Supplementary Note: Sequential substitutions in a minibinder against a VapC family toxin

The target is a type II toxin-antitoxin system VapC family toxin from Conexibacter, possibly a single domain of it.

Target sequence: MVVDSSALLAIVSDEPEARQFSGALLRATDPLLSNVAFVECAQALVDRFGAVGATQLDHLVHALGLRRVPVDDALASAAADCCRSFGSGPAPAWLDAGGWISCALAHTLDRPLLFKGGDFLRTDVAVAC

Starting minibinder sequence, the first working design: MSKKEKYYKKLEKYIKKNKDYLKKKVEEAMKSPEGQKEFFDLLRKIAKELGIEEDLIFTRLENYEGSPASQIILMIIFNYIEEV

A model of the two together, with the target as the first chain:
Amino acid sequence: MVVDSSALLAIVSDEPEARQFSGALLRATDPLLSNVAFVECAQALVDRFGAVGATQLDHLVHALGLRRVPVDDALASAAADCCRSFGSGPAPAWLDAGGWISCALAHTLDRPLLFKGGDFLRTDVAVAC
Amino acid sequence: MSKKEKYYKKLEKYIKKNKDYLKKKVEEAMKSPEGQKEFFDLLRKIAKELGIEEDLIFTRLENYEGSPASQIILMIIFNYIEEV
């Protein structure tokens, strides 16, 4: 399972989806977090808790068993391909770079994506829950 | 089924039977360092009784007492218990 920052932040903020996402995340065998999604979470936690928020993210990643994934040239190219395929046309997905990387990671590993937001449903990603 | 998935199935059966008690213990854990220590000690005891050999997420938090991370993890655990 790949975890997008949108899902982790929904959990952190105790949004309505947090219960379903919490269960899916805790049961996941090898949950993956891209390094771009990690930075997105770090920014949100620093905004919420101040400078200590970055340290707290490291603790959460360890405690949740999230494996960080670097964005190498192959993953960046796969994300660009996802953006070309789904980011234009009559019903485009409105994702940021982190969203495209999360989709590409899920696609290349043939794993479902845990996310929040309808724009991900305008891609071919397998839904985790 | 992965080994982790099998362990969570055993844990969920216990949670369903003890839901109200466990929710109360998580609420106490959110309120004090003593309650937090008691809750994670309880989870380790439950894991041992259920034959769960892997270190589950819940047992790693002893060193993060009262931090924002420990409160977020306790909220995740509470939400999971509610969902089960």

All structures and binding effects described here are predicted by computation; none has been measured in a laboratory.

The first variant carries p.Phe58Tyr + p.Ile76Gln. In the working design, Phe58 on helix 3 has no steady contact with the target, while Ile76 on helix 4 packs against target Ile11, Leu26 and Leu64. The pair is computed to be strongly unfavorable, and the working design is kept. The variant has no reliably predicted placement, so no new contacts can be read. A likely factor is the polar amide of Gln76 facing a greasy patch, though the two substitutions are not separated.

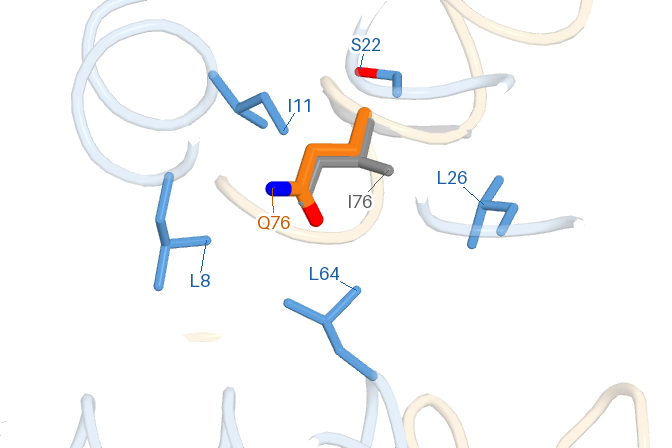
Close-up of p.Ile76Gln laid onto the earlier design's pose, with the old side chain in gray, the new one in orange and target residues, including Ile11, Leu26 and Leu64, in blue. The close-ups each come from a single predicted structure, whose polar contacts are dashed; the text follows the consensus of the predictions, so the two can differ.

The next variant combines p.Glu5Asp + p.Tyr80Arg. Glu5, on helix 1, makes no steady target contact; Tyr80, on helix 4, packs on target Gly23 and Leu26. Computed to be strongly unfavorable, the pair is not carried forward. Its predicted pose is too uncertain to show what Arg80 does. One plausible reason is that a charged side chain replaces an aromatic ring beside target Leu26 and close to the positive charge of target Arg27.

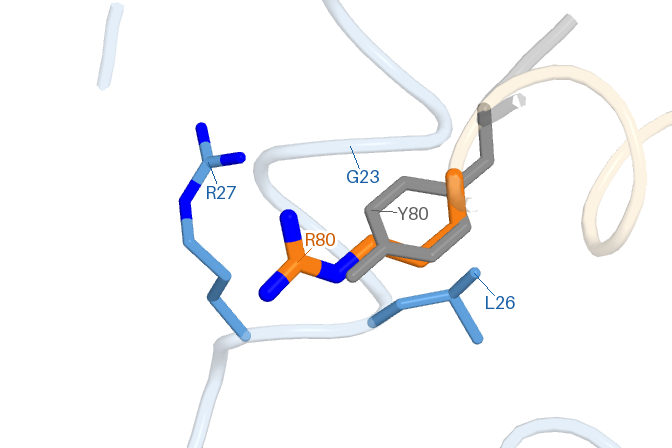
Close-up of p.Tyr80Arg near target Gly23, Leu26 and Arg27.

In p.Pro68Asp + p.Met75Glu, both altered residues touch the target. Pro68 lies in the loop before helix 4 and packs on target Gln56; Met75, on helix 4, packs on target Val12 and Asp14. This variant, too, is computed to be strongly unfavorable, and the working design stands. No dependable pose emerges. Glu75 would bring negative charge towards target Asp14, which probably repels it, but the share due to Asp68 is unknown.

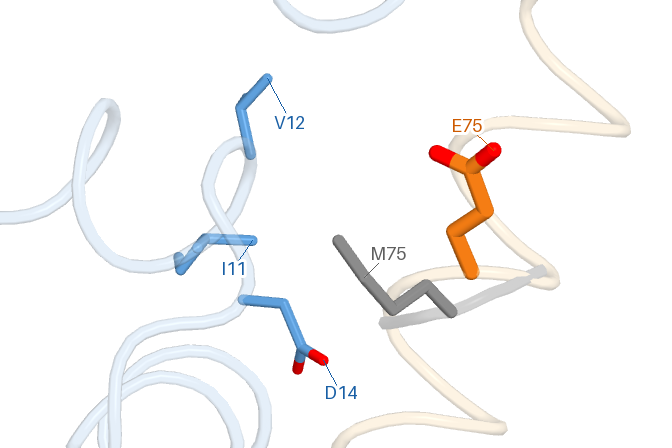
Close-up of p.Met75Glu near target Ile11, Val12 and Asp14.

A single substitution follows: p.Ile57Glu, on helix 3. Ile57 packs on target Leu26, Ala63 and Leu64. The change is computed to be strongly unfavorable and is dropped. The model does not settle on a placement for the variant. With nothing else altered, the effect belongs to this position, and the likely cause is a charged group set against a nonpolar surface.

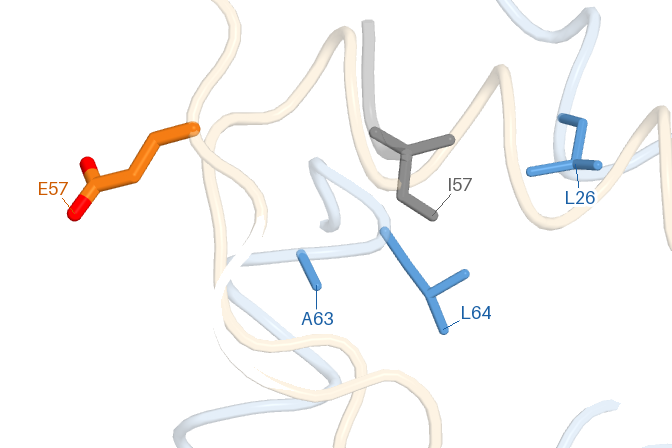
Close-up of p.Ile57Glu laid onto the earlier design's pose, near target Leu26, Ala63 and Leu64.

The variant p.Ile76Glu returns to helix 4, where Ile76 packs on target Ile11, Leu26 and Leu64. As a lone substitution it is computed to be strongly unfavorable, so isoleucine remains. Again the pose is unreliable. The inference matches that for Glu57: a negative charge is poorly suited to surroundings made of aliphatic side chains.

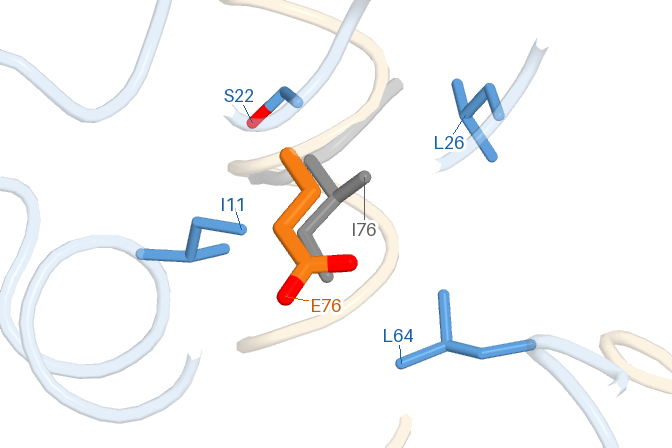
Close-up of p.Ile76Glu laid onto the earlier design's pose, near target Ile11, Ser22, Leu26 and Leu64.

Gentler chemistry appears in p.Ile57Leu + p.Tyr80Thr. Ile57 contacts target Leu26, Ala63 and Leu64, and Tyr80 contacts target Gly23 and Leu26. The combination is nevertheless computed to be strongly unfavorable and is set aside. Its placement on the target is not predicted with confidence. Leu57 keeps the nonpolar character, whereas Thr80 gives up a large aromatic ring; that loss may matter more, but the pair cannot settle it.

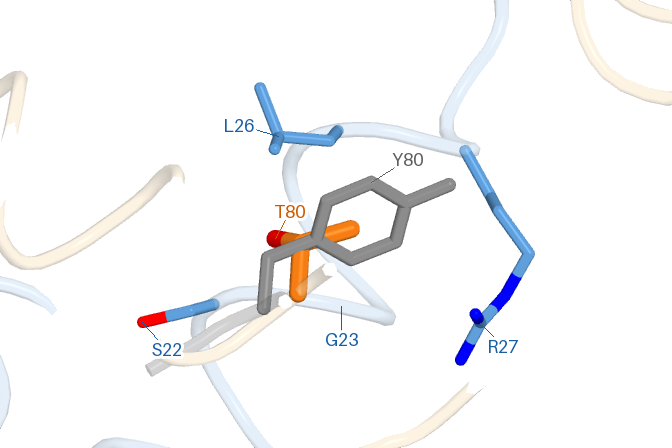
Close-up of p.Tyr80Thr near target Ser22, Gly23, Leu26 and Arg27.

The variant p.Phe58Tyr + p.Ile72Trp pairs the non-contacting Phe58 with Ile72, a helix 4 residue that packs on target Val12 and Leu60. It is computed to be strongly unfavorable, leaving the working design unchanged. No trustworthy pose shows where Trp72 would go. Tryptophan is much bulkier than isoleucine and may not fit the same space, although Tyr58 could also contribute.

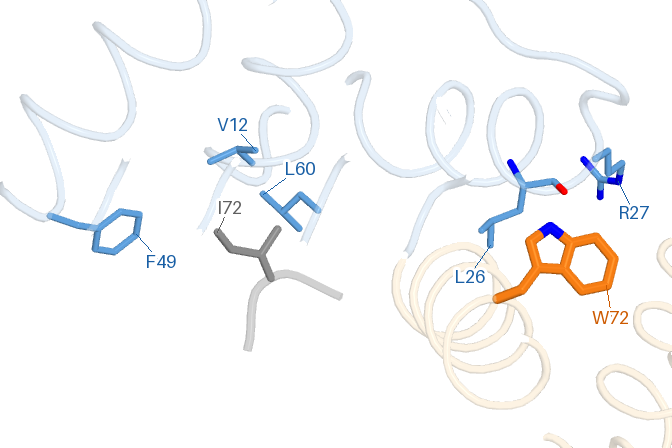
Close-up of p.Ile72Trp laid onto the earlier design's pose, near target residues including Val12, Phe49 and Leu60.

Two helix 4 residues change in p.Ala69Thr + p.Ile73Lys. Ala69 packs on target Gln56 and Leu60, and its backbone hydrogen-bonds with Gln56; Ile73 packs on target Ala63. The outcome is computed to be strongly unfavorable, and neither substitution is retained. The model offers no confident arrangement. Placing the charge of Lys73 by a nonpolar patch is a reasonable suspect, with the added bulk of Thr69 another.

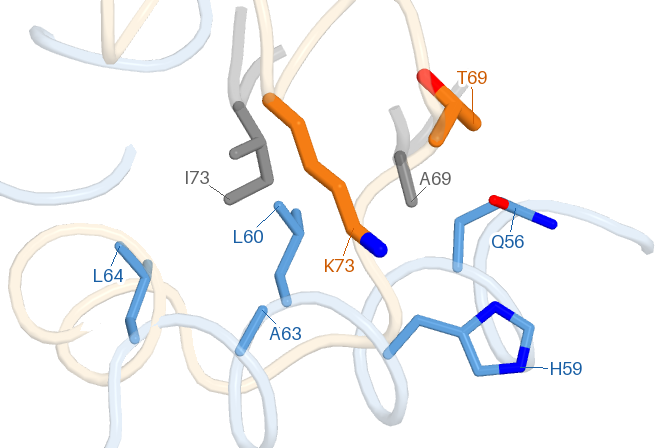
Close-up of p.Ala69Thr + p.Ile73Lys laid onto the earlier design's pose, near target residues including Gln56, Leu60 and Ala63.

The variant p.Lys4Asn + p.Ile73Ala shortens two side chains. Lys4, on helix 1, hydrogen-bonds through its side chain to the backbone of target Ala28, and Ile73 packs on target Ala63. The pair is computed to be unfavorable, and the working design holds. Asn4 now only grazes target Ala28 and Thr29, while Ala73 has slight contact with target Leu60. Shorter side chains probably reach the target less well at both places.

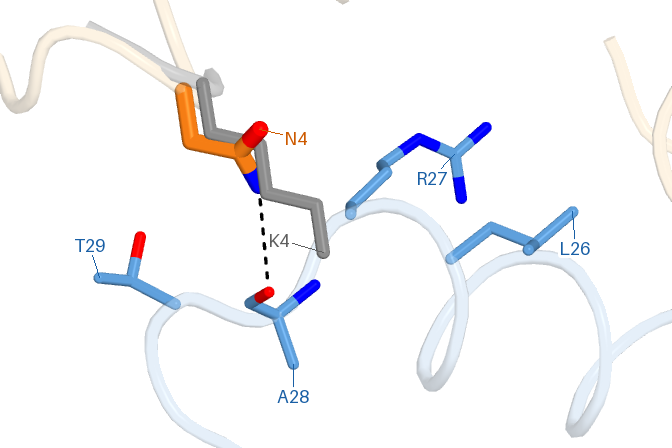
Close-up of p.Lys4Asn near target Leu26, Arg27, Ala28 and Thr29.

With p.Glu12Gln + p.Ile76Arg, the variant alters a helix 1 residue that forms a salt bridge with target Arg27 and, once more, the Ile76 that packs on target Ile11, Leu26 and Leu64. It is computed to be strongly unfavorable and goes no further. Its pose cannot be read with confidence. Gln12 lacks the charge needed for the salt bridge, and Arg76 puts charge among nonpolar residues; either may contribute.

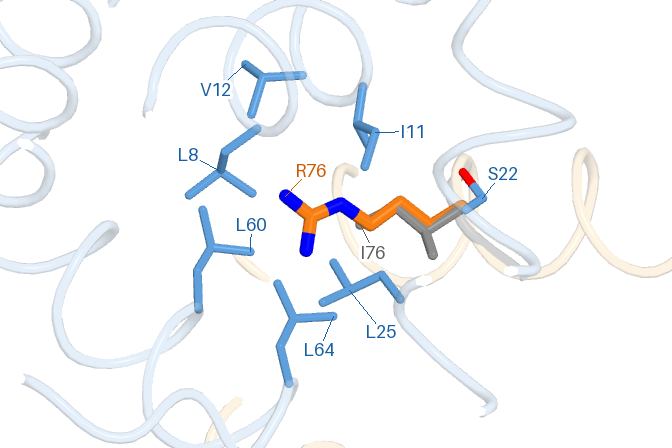
Close-up of p.Ile76Arg laid onto the earlier design's pose, near target residues including Ile11, Leu60 and Leu64.

The variant p.Lys48Glu + p.Ile73Leu joins Lys48, a helix 2 residue without steady target contact, to Ile73, which packs on target Ala63. This pair is computed to be favorable, and both substitutions enter the working design. Leu73 lightly touches target Leu60, Ala63 and Leu64, Glu48 stays clear of the target, and Lys4 gains a hydrogen bond to the backbone of target Leu26. Ile57 loses its packing on Leu26. Leucine's shape may suit the nonpolar patch, but the contribution of Glu48 is not isolated.

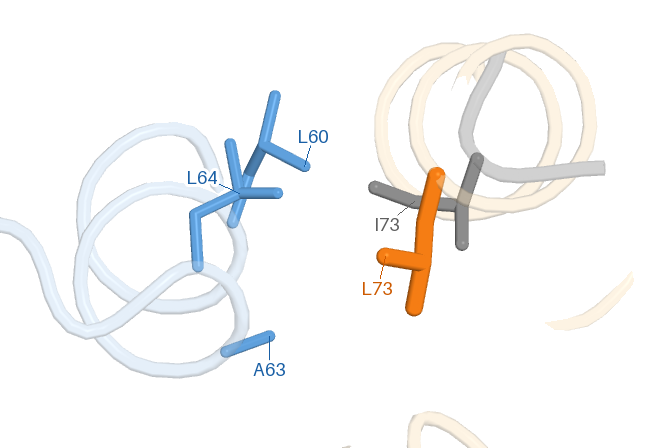
Close-up of p.Ile73Leu near target Leu60, Ala63 and Leu64.

Next, p.Leu73Asp alters the newly introduced Leu73, with its light contacts to target Leu60, Ala63 and Leu64. Alone, it is computed to be strongly unfavorable, so leucine stays. Asp73 does hydrogen-bond with target His59, and Asn79 gains a hydrogen bond to target Asp14, yet packing by Pro68, Ala69 and Ile76 is reduced. The new polar contacts probably do not repay the cost of a charge in a nonpolar setting.

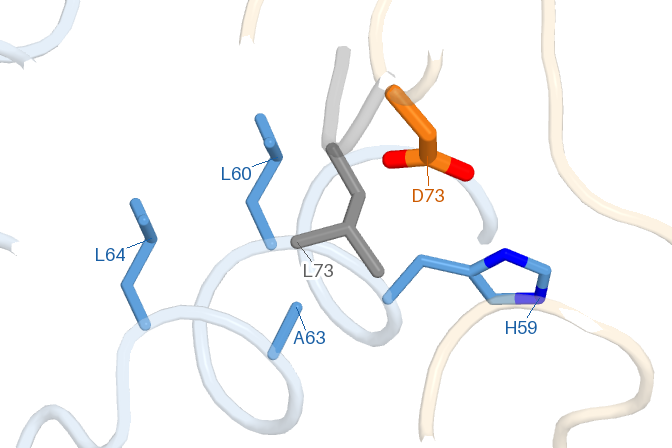
Close-up of p.Leu73Asp near target His59, Leu60, Ala63 and Leu64.

The variant p.Leu73Ile + p.Met75Phe restores the original isoleucine at 73 and replaces Met75, which here packs on target Val12. It is computed to be unfavorable, and the working design keeps Leu73 and Met75. Ile73 packs on target Leu60 and Ala63, while Phe75 packs on target Asp14 instead of Val12. Lys4 loses its hydrogen bond to the Leu26 backbone. The rigid ring of Phe75 may fit less well than flexible methionine, but gains elsewhere leave the result only partly explained.

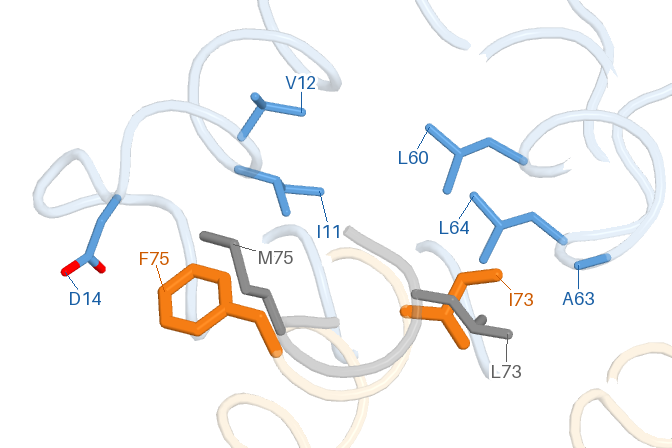
Close-up of p.Leu73Ile + p.Met75Phe near target residues including Val12, Asp14, Leu60 and Ala63.

In p.Glu12Phe, the residue replaced is again the salt-bridge partner of target Arg27. This single substitution is computed to be unfavorable, and Glu12 is retained. Phe12 finds no steady contact, and Lys4 loses its hydrogen bond to the backbone of target Leu26. The simplest inference is that an uncharged ring cannot replace the attraction between glutamate and arginine.

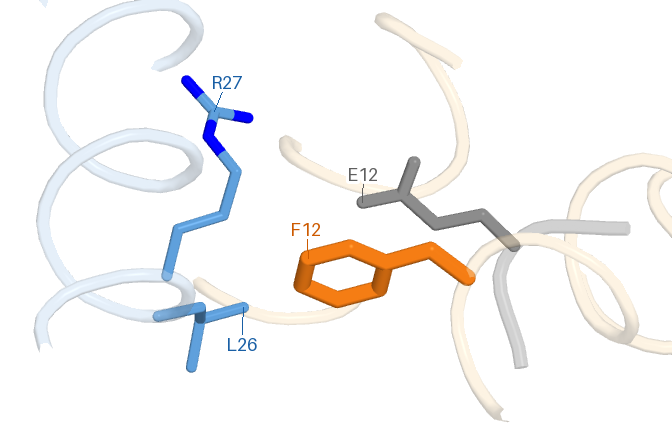
Close-up of p.Glu12Phe near target Leu26 and Arg27.

The variant p.Tyr8Met + p.Leu56Gly combines a helix 1 residue that packs on target Leu26 and Arg27 with a loop residue that has no steady target contact. The pair is computed to be favorable, and Met8 and Gly56 join the working design. Met8 packs on Arg27 only. Elsewhere, Ile57 regains target Leu26, and Arg60 and Tyr64 gain hydrogen bonds to target His62, though Glu83 loses its salt bridge with Arg27. Flexible Met8 may allow this rearrangement, as may Gly56; the contacts do not say which.

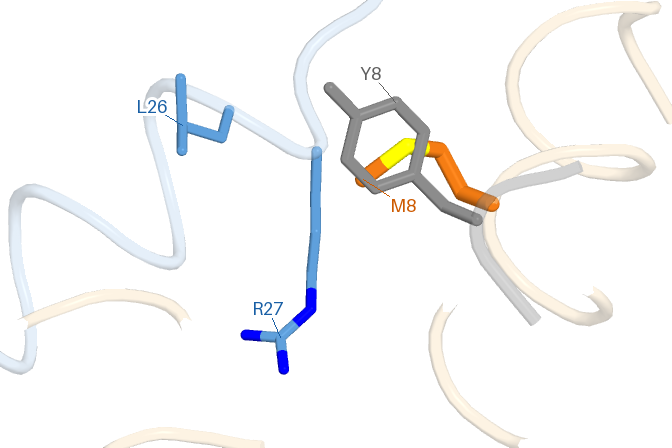
Close-up of p.Tyr8Met near target Leu26 and Arg27.

On helix 4, p.Met75Leu + p.Asn79Ile replaces Met75, which packs on target Val12 and Asp14, and Asn79, which hydrogen-bonds with Asp14 and packs on target Arg19. The variant is computed to be strongly unfavorable and is not adopted. Leu75 keeps Asp14 but loses Val12; Ile79 keeps Arg19 but not the hydrogen bond, which its hydrocarbon side chain cannot form. Pro68 also loses contacts with target Val52 and Gln56, so the damage is not confined to one residue.

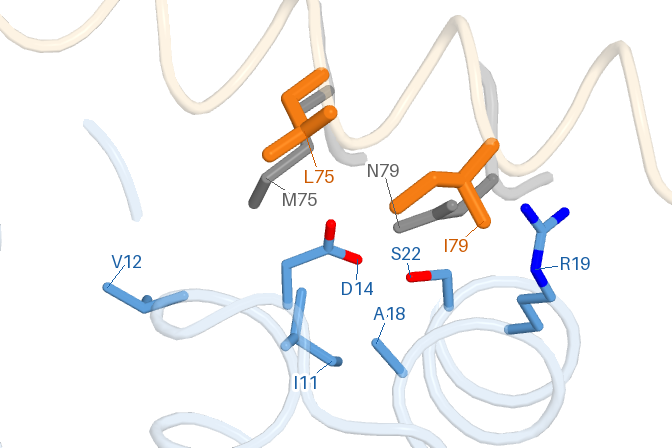
Close-up of p.Met75Leu + p.Asn79Ile near target residues including Val12, Asp14 and Arg19.

Two helix 1 residues change in p.Lys4Val + p.Glu12Gly. Lys4 hydrogen-bonds to the backbones of target Leu26 and Ala28, and Glu12 forms the salt bridge with target Arg27. Together the substitutions are computed to be strongly unfavorable, and both original residues stay. Val4 merely brushes target Thr29 and Gly12 has no steady contact; Glu83 does regain a salt bridge with Arg27. Neither new side chain can supply the lost polar interactions, which probably outweigh that gain.

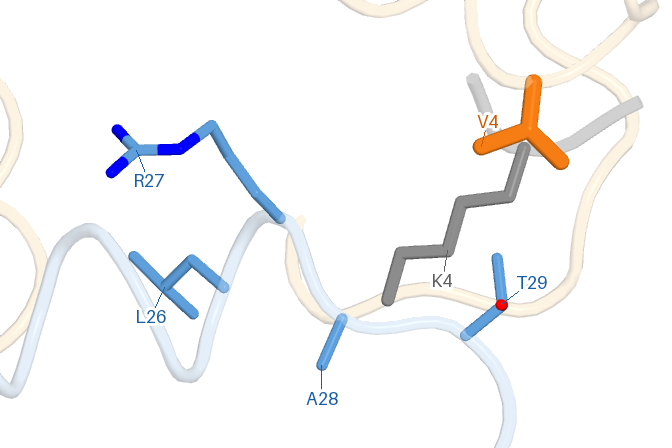
Close-up of p.Lys4Val near target Leu26, Arg27, Ala28 and Thr29.

The variant p.Glu12Pro + p.Glu82Tyr removes two acidic residues: Glu12, paired with target Arg27, and Glu82 on helix 4, which packs on and forms a salt bridge with target Arg19. It is computed to be strongly unfavorable and is discarded. Pro12 has no steady contact, Tyr82 touches Arg19 only lightly, and Asn79 loses its hydrogen bond to target Asp14. Loss of two charge pairs is a likely cause, with proline's tendency to disrupt helices a further possibility.

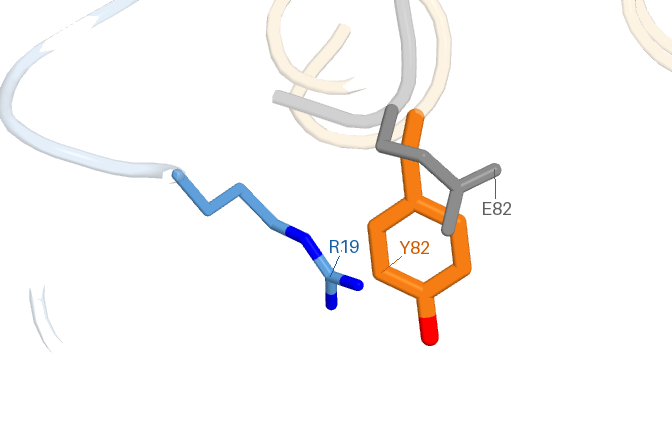
Close-up of p.Glu82Tyr near target Arg19.

The variant p.Glu62Lys reverses a charge on helix 3, at a residue with no steady target contact. By itself it is computed to be favorable, and Lys62 is carried forward. Lys62 still does not touch the target. Ser67 gains a hydrogen bond to target His59, and Arg60 shifts its hydrogen bond from the backbone of His62 to that of Ala63, while Ile76 loses its packing on Leu26. These shifts do not clearly explain the result.

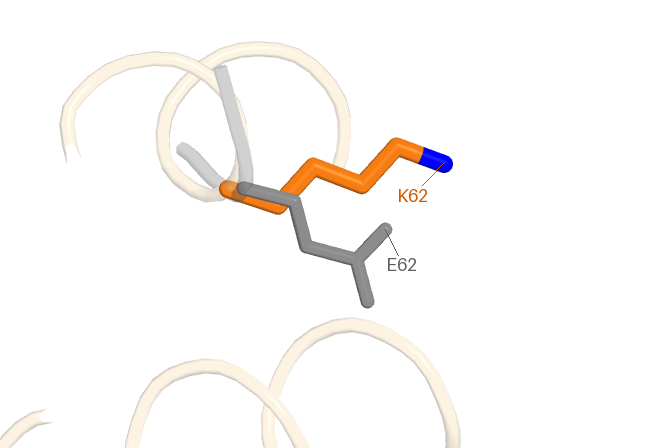
Close-up of p.Glu62Lys, with no target residue close enough to be drawn.

The last working design is the best overall, and is computed to be strongly favorable relative to the start. It carries p.Tyr8Met + p.Lys48Glu + p.Leu56Gly + p.Glu62Lys + p.Ile73Leu.

Final minibinder sequence: MSKKEKYMKKLEKYIKKNKDYLKKKVEEAMKSPEGQKEFFDLLRKIAEELGIEEDGIFTRLKNYEGSPASQILLMIIFNYIEEV

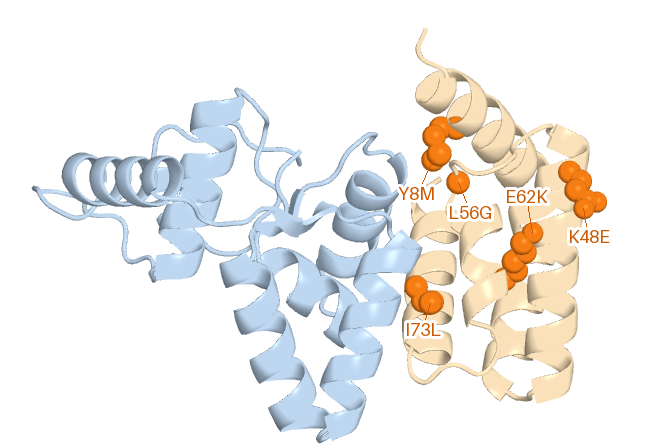
The whole final complex, with the target in pale blue, the binder in pale orange and the side chains that differ from the start as orange spheres.

Taken together, the predictions favor a binder that sets a nonpolar face against target Ile11, Val12, Leu26, Leu60, Ala63 and Leu64. Binder positions 57, 72, 73, 75 and 76 carry most of it. Single substitutions to acidic residues at 57, 73 and 76 are all strongly unfavorable, so charge there is best avoided. Size and shape seem to matter too: leucine is the favored residue at 73 and methionine at 75, while tryptophan at 72 fares badly, though these comparisons come from paired changes. Tyrosine at 80 is likewise favored over arginine or threonine, with the same reservation.

Around this face, the target wants matched polar partners. Glutamate at 12 suits target Arg27, and its replacement by phenylalanine alone is unfavorable. The predictions also favor lysine at 4 for the backbones of target Leu26 and Ala28, asparagine at 79 for target Asp14, and glutamate at 82 for target Arg19, but these positions are tested only in combinations. Finally, residues away from the interface deserve attention: lysine at 62 is favorable on its own without touching the target, for reasons the contacts leave open.